# A minibinder against a midge NTF2-related export protein

The surface covered by the binder was mostly β-sheet, with hydrophobic side chains set among threonines and glutamines, an exposed strand along one edge, and charged residues around the rim. It belonged to the NTF2-related export protein of Chironomidae, and the 63-residue minibinder met it with two helices, a strand and adjoining loops.

Target sequence: MAANMSEELKERINEAARAADEFIKHIYYDHVDKKKPTLNKLYMDNGLLVYNGNGFNGKDNIAKFIIEMPSTKHDLTTIDAQPILDSSAGKTILIQVSGTVKIAGKRSRAFQQTFVLTADNNAKWKIVTDTFRLQDGICGEIDLN

Starting binder sequence: GYKEVPAKSKEQFERTIRTLEEFLRTHNLSPEARKALEEIIKKLKKLLKNGGLFIFYHREIHH

Modelled complex:
Amino acid sequence: MAANMSEELKERINEAARAADEFIKHIYYDHVDKKKPTLNKLYMDNGLLVYNGNGFNGKDNIAKFIIEMPSTKHDLTTIDAQPILDSSAGKTILIQVSGTVKIAGKRSRAFQQTFVLTADNNAKWKIVTDTFRLQDGICGEIDLN
Amino acid sequence: GYKEVPAKSKEQFERTIRTLEEFLRTHNLSPEARKALEEIIKKLKKLLKNGGLFIFYHREIHH
């Protein structure tokens, strides 16, 4: 039962929300769509990307794949976030994003992407796992209520 | 909002777990990378099973 249990839980929820909102709206897709050379710094050294079933391990391998992809333009629809509560030293949050993406200037396609982020000792949030999937047939129609 | 997760979001979450598990089965990872991924999968499975209630920040974005 999370409601009214502790101020610590409320703070963890708010922290996850602020982190997700900032990371998704202002950092991640901006880096990806502009193919910024610092994209690799968003991932943990041992980070994982699974892109439509194709897996990439390591921040440099992930960045190389994304930079070498055709151009992308992401339009976001929803951001859902929550803390992953445990007793470990680091903080962990789960983020689920839905939206549409144009690849190589082609028609918009619906996508879903899920991130697990972590941070230690007030360090910056970095991606531990990233799974991306195109959702055929859902262009422009989103139901996440 | 901090509401119970819609059924569609739970499906996406379950699919994410299966995707990570498939990656473990089909790829050779260093011992350190494998251990880290297994720990993440365990945490995700625990979140899915505990309480049946997720605490969520939800934002709809319109363009």
């Amino acid at each position: 039962m999370a409601a009214n249990m502790s101020e610590e839980l409320k703070e963890r929820i708010n922290e996850a929300a602020r982190a997700a909102d900032e990371f998704i709206k202002h950092i991640y897709y901006d880096h990806v769509d502009k193919k910024k050379p610092t994209l690799n710094k968003l991932y943990m050294d041992n980070g994982l990307l699974v892109y439509n079933g194709n897996g990439f391990n390591g921040k440099d391998n992930i960045a190389k794949f994304i930079i070498e992809m055709p151009s992308t333009k992401h339009d976001l629809t929803t951001i859902d976030a929550q803390p992953i509560l445990d007793s470990s030293a680091g903080k962990t949050i789960l983020i689920q994003v839905s939206g549409t993406v144009k690849i190589a200037g082609k028609r918009s396609r619906a996508f879903q992407q899920t991130f697990v982020l972590t941070a230690d000792n007030n360090a910056k949030w970095k991606i531990v796992t990233d799974t991306f999937r195109l959702q055929d047939g859902i262009c422009g129609e989103i139901d996440l209520n | 909002g901090y509401k119970e997760v819609p059924a569609k979001s739970k499906e996406q979450f379950e699919r994410t777990i299966r995707t990570l598990e498939e990656f473990l089965r089909t790829h050779n990872l260093s011992p350190e990378a494998r251990k880290a991924l297994e720990e993440i999968i365990k945490k995700l499975k625990k979140l899915l099973k505990n309480g049946g209630l997720f605490i969520f920040y939800h934002r709809e974005i319109h363009h």

All structures and binding outcomes described here were predicted by computer, and none was measured. Each trial introduced mutations into the reference, meaning the best binder up to that point, and was compared with it.

Trial 1. Q12S/K43R/Y57L/E60L was disfavored by the calculation and was not kept. In the reference, binder Y57 lay against target A17 and A81 and hydrogen-bonded to target D21. Binder Q12 contacted target Q112, K43 formed a salt bridge with target D86, and E60 was peripheral. Leucine could not have supplied the tyrosine's hydroxyl, but the variant had no reliable modelled position, and no single mutation could be blamed.

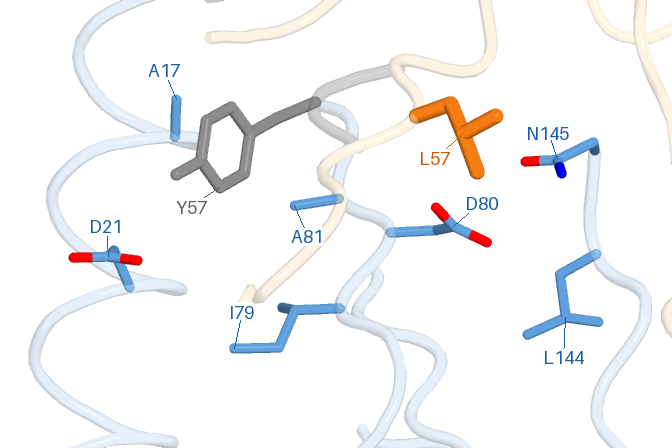
Y57L, with the variant laid onto the earlier pose, showing the old side chain in gray, the new one in orange, and target residues including A17, D21 and A81 in blue. Throughout, dashed lines are the polar contacts of just the one model drawn; only those that persist from model to model count as bonds in the text.

Trial 2. V5M was strongly favored by the calculation and became the reference. The valine, in a binder loop, had made no lasting contact, and methionine only grazed target Q82 and Q96. Elsewhere, binder Q12 gained a hydrogen bond to the backbone of target Q113. The longer side chain may have helped seat the first helix, although its own contacts hardly explained so large a gain.

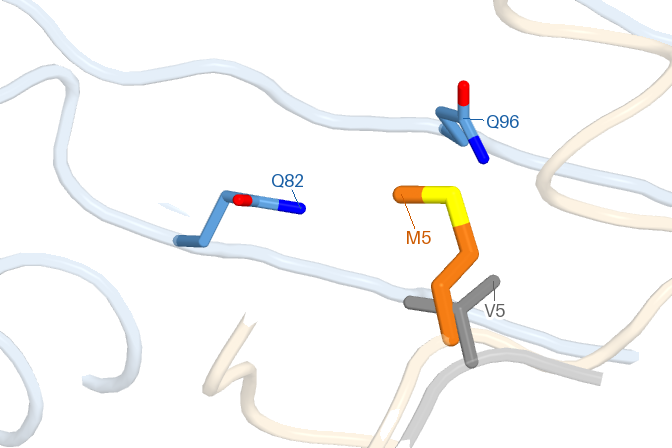
V5M beside target Q82 and Q96.

Trial 3. I40K/L44K/I55M/F56L was predicted to be very harmful and was discarded. Binder I40 and L44, on the second helix, had faced a hydrophobic patch around target V116, while loop residues I55 and F56 had covered target I13, D80 and Q82. The variant could not be placed with confidence. Burying two lysines without counter-charges was a plausible cause, though the loop mutations may have contributed.

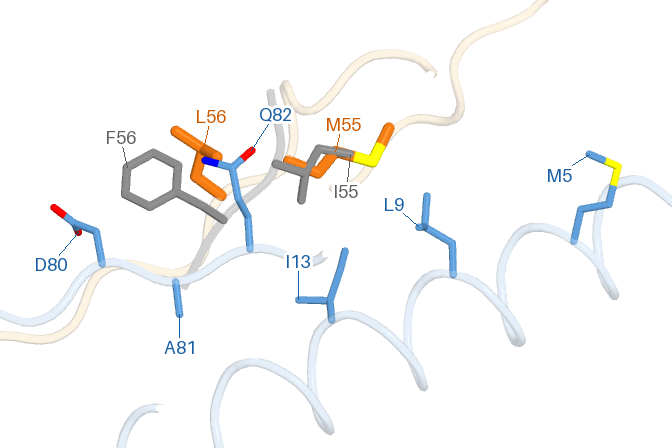
F56L and I55M near target I13, D80 and Q82.

Trial 4. T19I/L20Q was strongly disfavored, and the reference stood. On the binder's first helix, I19 kept the threonine's contact with target V50 and added target T131. Binder L20 had rested on target T129 and T131, whereas glutamine hydrogen-bonded to the former and lost the latter. One hydrogen bond may have been poor compensation for taking an amide out of water, but the two mutations were not tested separately.

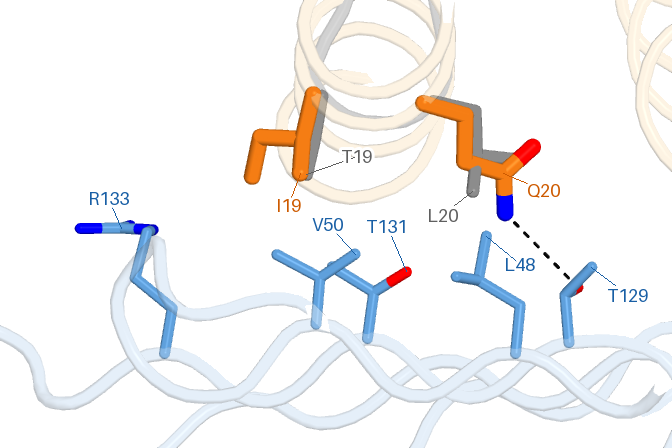
L20Q and T19I opposite target V50, T129 and T131.

Trial 5. S9V/T19D/K43Q/L48A was predicted to be helpful, and all four mutations were carried forward. On the first helix, D19 stayed against target V50 and gained a salt bridge with target R133. Binder V9 lost the serine's hydrogen bond to target D80 but packed against target Q96, keeping its backbone bond to that residue. On the second helix, position 43 shifted from target I84 to D86, and position 48 remained out of contact. The new charge pair was an attractive explanation, though not an isolated one.

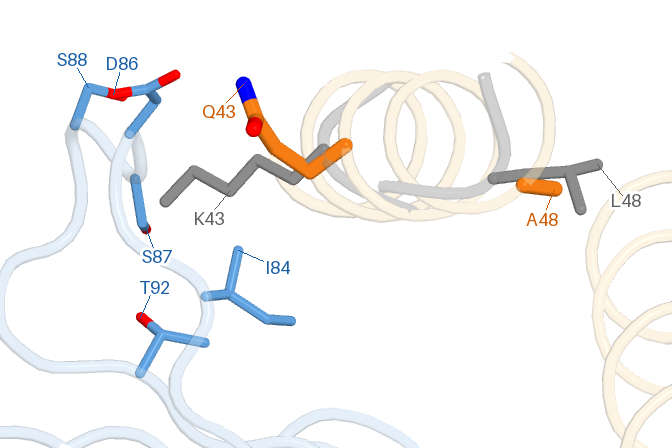
K43Q and L48A, with target I84, D86 and S88.

Trial 6. K46N/I55E/F56V/H58E was heavily disfavored by the calculation and was dropped. Binder K46 had paired with target D86, I55 and H58 had contacted target D80, and F56 had lain on target I13 and Q82. No dependable arrangement emerged for the variant. Two glutamates near target D80 would be expected to repel it, perhaps compounding the removal of a salt bridge and an aromatic ring.

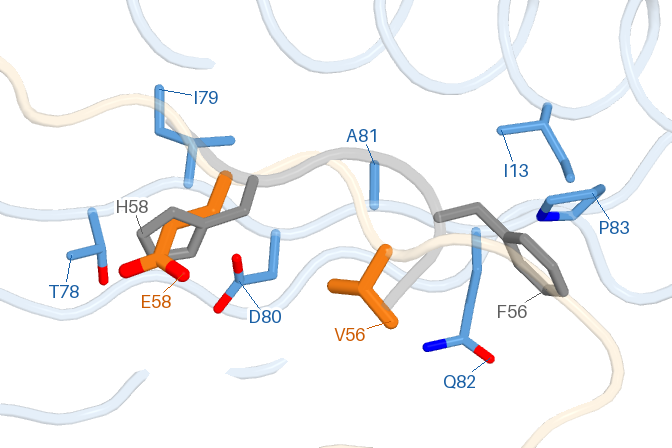
H58E and F56V alongside target I13, T78, D80 and Q82.

Trial 7. For R15Q/L47W the predicted effect was harmful, so neither mutation was retained. Glutamine at binder position 15 removed a positive charge from beside target R133. On the second helix, L47 had only brushed the target, whereas tryptophan spread over target Q82, P83, I84 and L94. Both changes looked reasonable, and the contacts did not account for the decline.

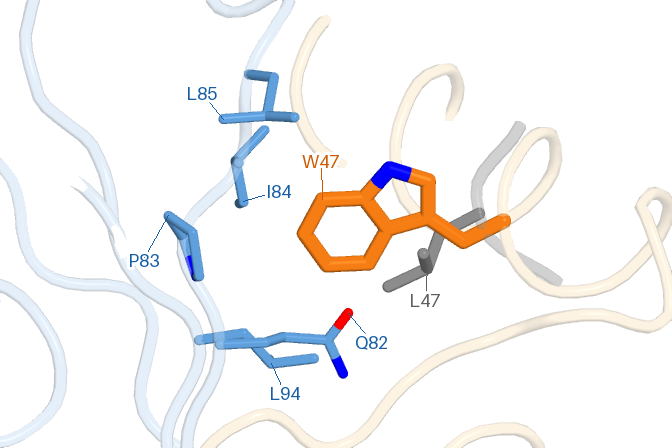
L47W against target Q82, P83, I84 and L94.

Trial 8. F56M was predicted to be harmless but offered no gain, leaving the reference unchanged. Methionine preserved this loop position's contacts with target I13 and Q82 and added target P83, while a backbone hydrogen bond to target A81 disappeared. A flexible hydrophobic chain apparently served as well as the ring.

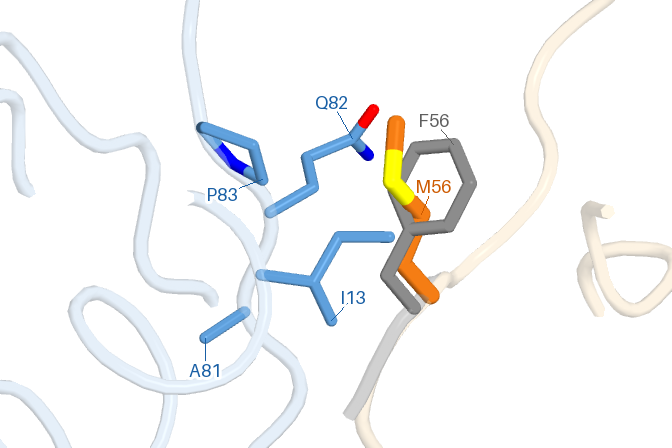
F56M among target I13, A81, Q82 and P83.

Trial 9. F13L/T16A was favored by the calculation and became the new reference. Both mutations shrank side chains on the first helix. Binder L13 still met target L94, and A16 stayed against target T114 and T131 despite losing the threonine's hydrogen bonds to them. Binder L44 now packed against target L94 and V116, while R15 left target R133 to hydrogen-bond with target Q112. Smaller residues may have let the helices settle onto the sheet, though the credit could not be divided.

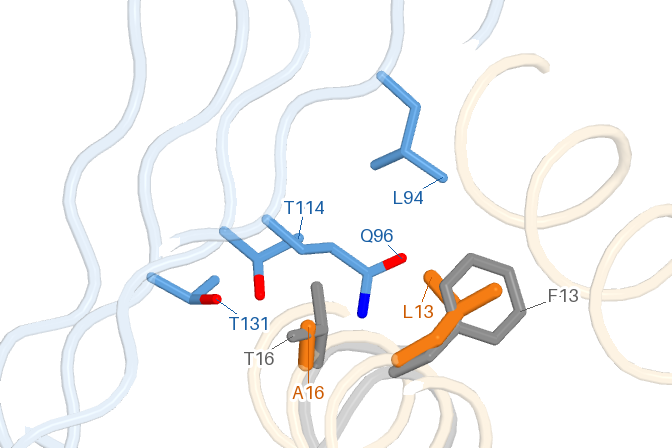
T16A and F13L facing target L94, T114 and T131.

Trial 10. E39K/F56M made little difference to the prediction and was not adopted. Binder position 39, on the second helix, only skimmed target D86 with either charge. Methionine at position 56 reproduced the phenylalanine's contacts with target D80 and Q82, in agreement with trial 8.

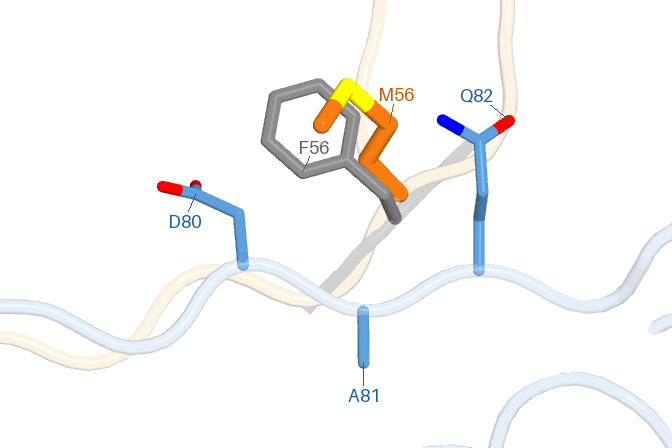
F56M beside target D80, A81 and Q82.

Trial 11. R15Q alone was computed to be neutral, and the reference kept its arginine. Glutamine exchanged a hydrogen bond to target Q112 for contact with target R133. This tolerance pointed to L47W as the likelier liability in trial 7, although the reference had changed in between.

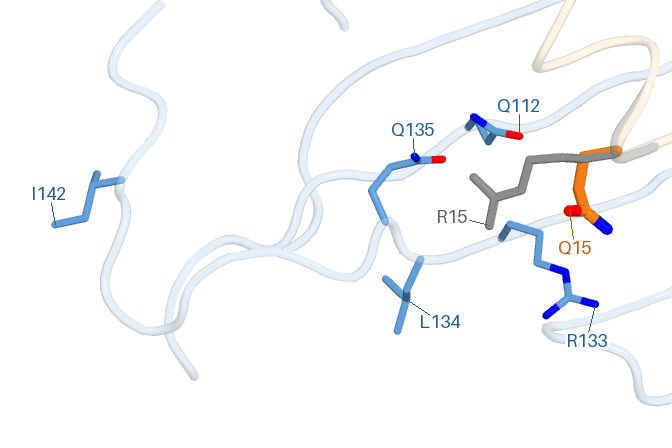
R15Q near target Q112, R133 and Q135.

Trial 12. Q12D/I40L was neither favored nor disfavored and was set aside. Binder Q12 had hydrogen-bonded to target T114 and the backbone of target V97 and Q113, whereas the shorter aspartate bonded to target Q135. Leucine at position 40 kept target T129 and traded target V128 for V116, preserving hydrophobic contact. The glutamine's elaborate network thus seemed replaceable.

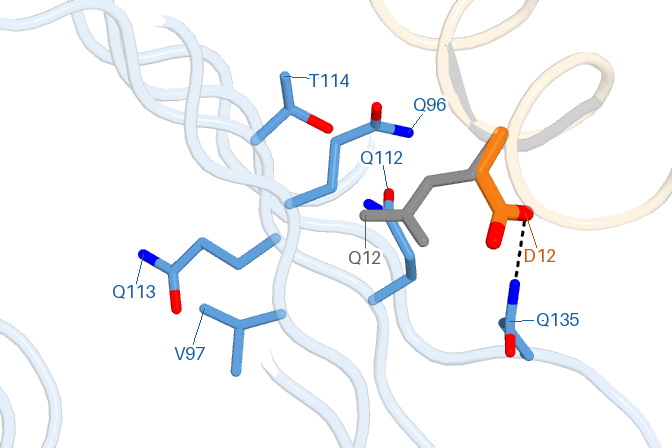
Q12D with target V97, Q112, Q113, T114 and Q135.

Trial 13. R15Q/L29R/Q43Y/Y57R was predicted to be harmless overall, without displacing the reference. On the binder's strand, R57 formed a salt bridge with target D80 in place of the tyrosine's contacts with target A17, D21 and A81. Loop residue R29 gained hydrogen bonds to target N57 and the backbone of target N46, Y43 bonded to the backbone of target L85, and Q15 behaved as before. These gains may have offset losses along the strand.

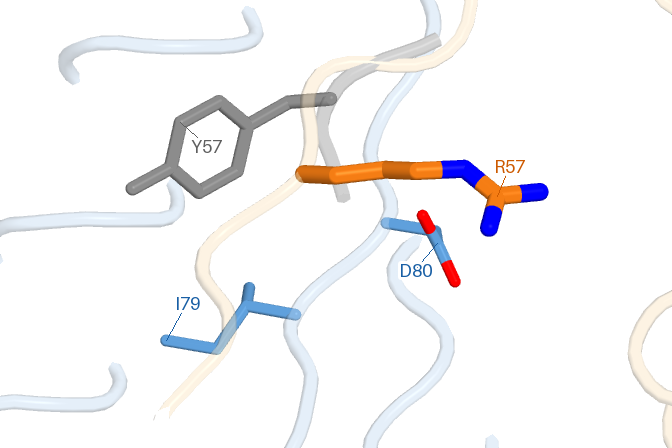
Y57R beside target I79 and D80, with the old binder laid onto the new pose.

Trial 14. A16L was predicted to be severely harmful and was rejected. Alanine had fitted against target T114 and T131, and with leucine the binder no longer had a well-defined placement. Since threonine and alanine had both been accommodated, this single mutation suggested a strict size limit where the first helix crossed the sheet.

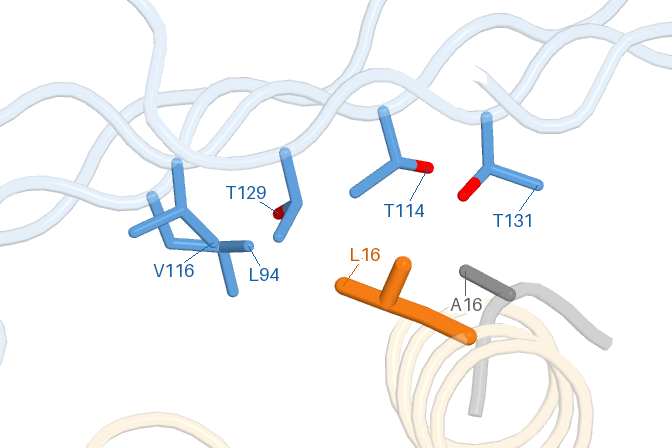
A16L over target L94, T114, V116, T129 and T131.

Trial 15. E39K by itself left the prediction essentially unchanged and was not carried forward. The glutamate had made only glancing contact with target D86, and lysine hydrogen-bonded to target S88. A bond at the rim, where water competes, was probably worth little.

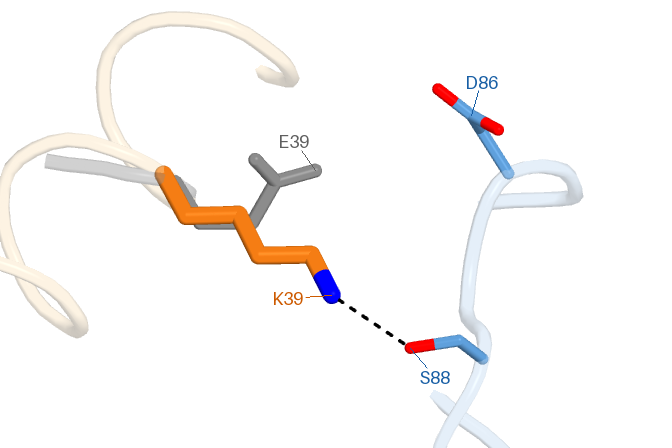
E39K next to target D86 and S88.

Trial 16. D19N/L29M was strongly disfavored by the calculation and was not kept. Asparagine remained against target V50 but lost target T131 and the salt bridge with target R133, and binder I40, I55 and Y57 also shed contacts. Position 29 scarcely reached target N57 before or after. Loss of the negative charge was therefore the likelier cause, consistent with trial 5.

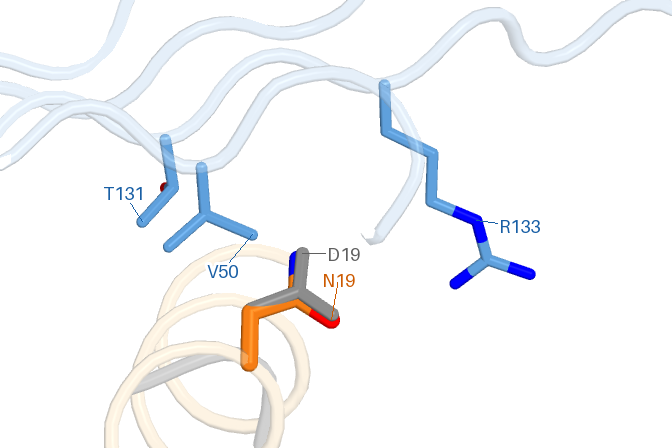
D19N facing target V50, T131 and R133.

The best design overall came from trial 9 and carried V5M/S9V/F13L/T16A/T19D/K43Q/L48A. The calculation favored it greatly over the starting binder, and its interface was modelled with confidence.

Final binder sequence: GYKEMPAKVKEQLERAIRDLEEFLRTHNLSPEARKALEEIIKQLKKLAKNGGLFIFYHREIHH

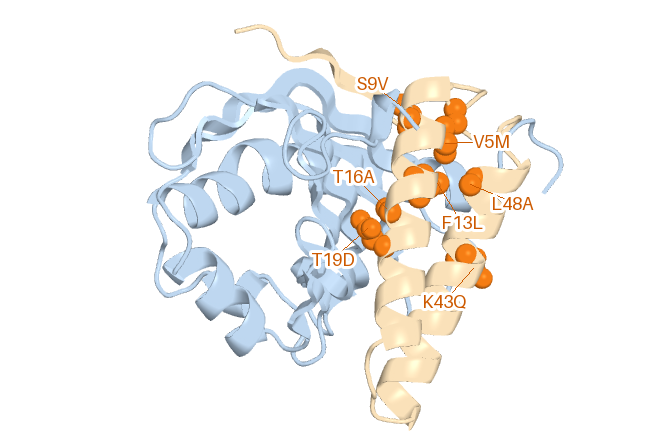
The whole final complex, with the target in pale blue, the binder in pale orange, and side chains that differ from the start as orange spheres.

On the binder's first helix, the predictions favored a small residue at position 16 against target T114 and T131, and an aspartate at 19 beside target R133. Around these, hydrophobic binder residues at 13, 20, 23, 37, 40 and 44 covered the sheet from target L48 and V50 across to L94 and V116. Binder residues 57, 59 and 61 paired through their backbones with target A81, I79 and T77. Methionine at binder position 5 gave the one gain traceable to a single mutation, position 56 accepted phenylalanine or methionine, and positions 12, 15 and 39 tolerated other polar residues.

The clearest thing to avoid was bulk at position 16. Combined mutations also argued, less directly, against neutralizing position 19, placing polar or charged residues at 20, 40 and 44, bringing acids near target D80, and introducing tryptophan at 47. Close fit and matched charge appeared to matter more to predicted binding than added hydrogen bonds.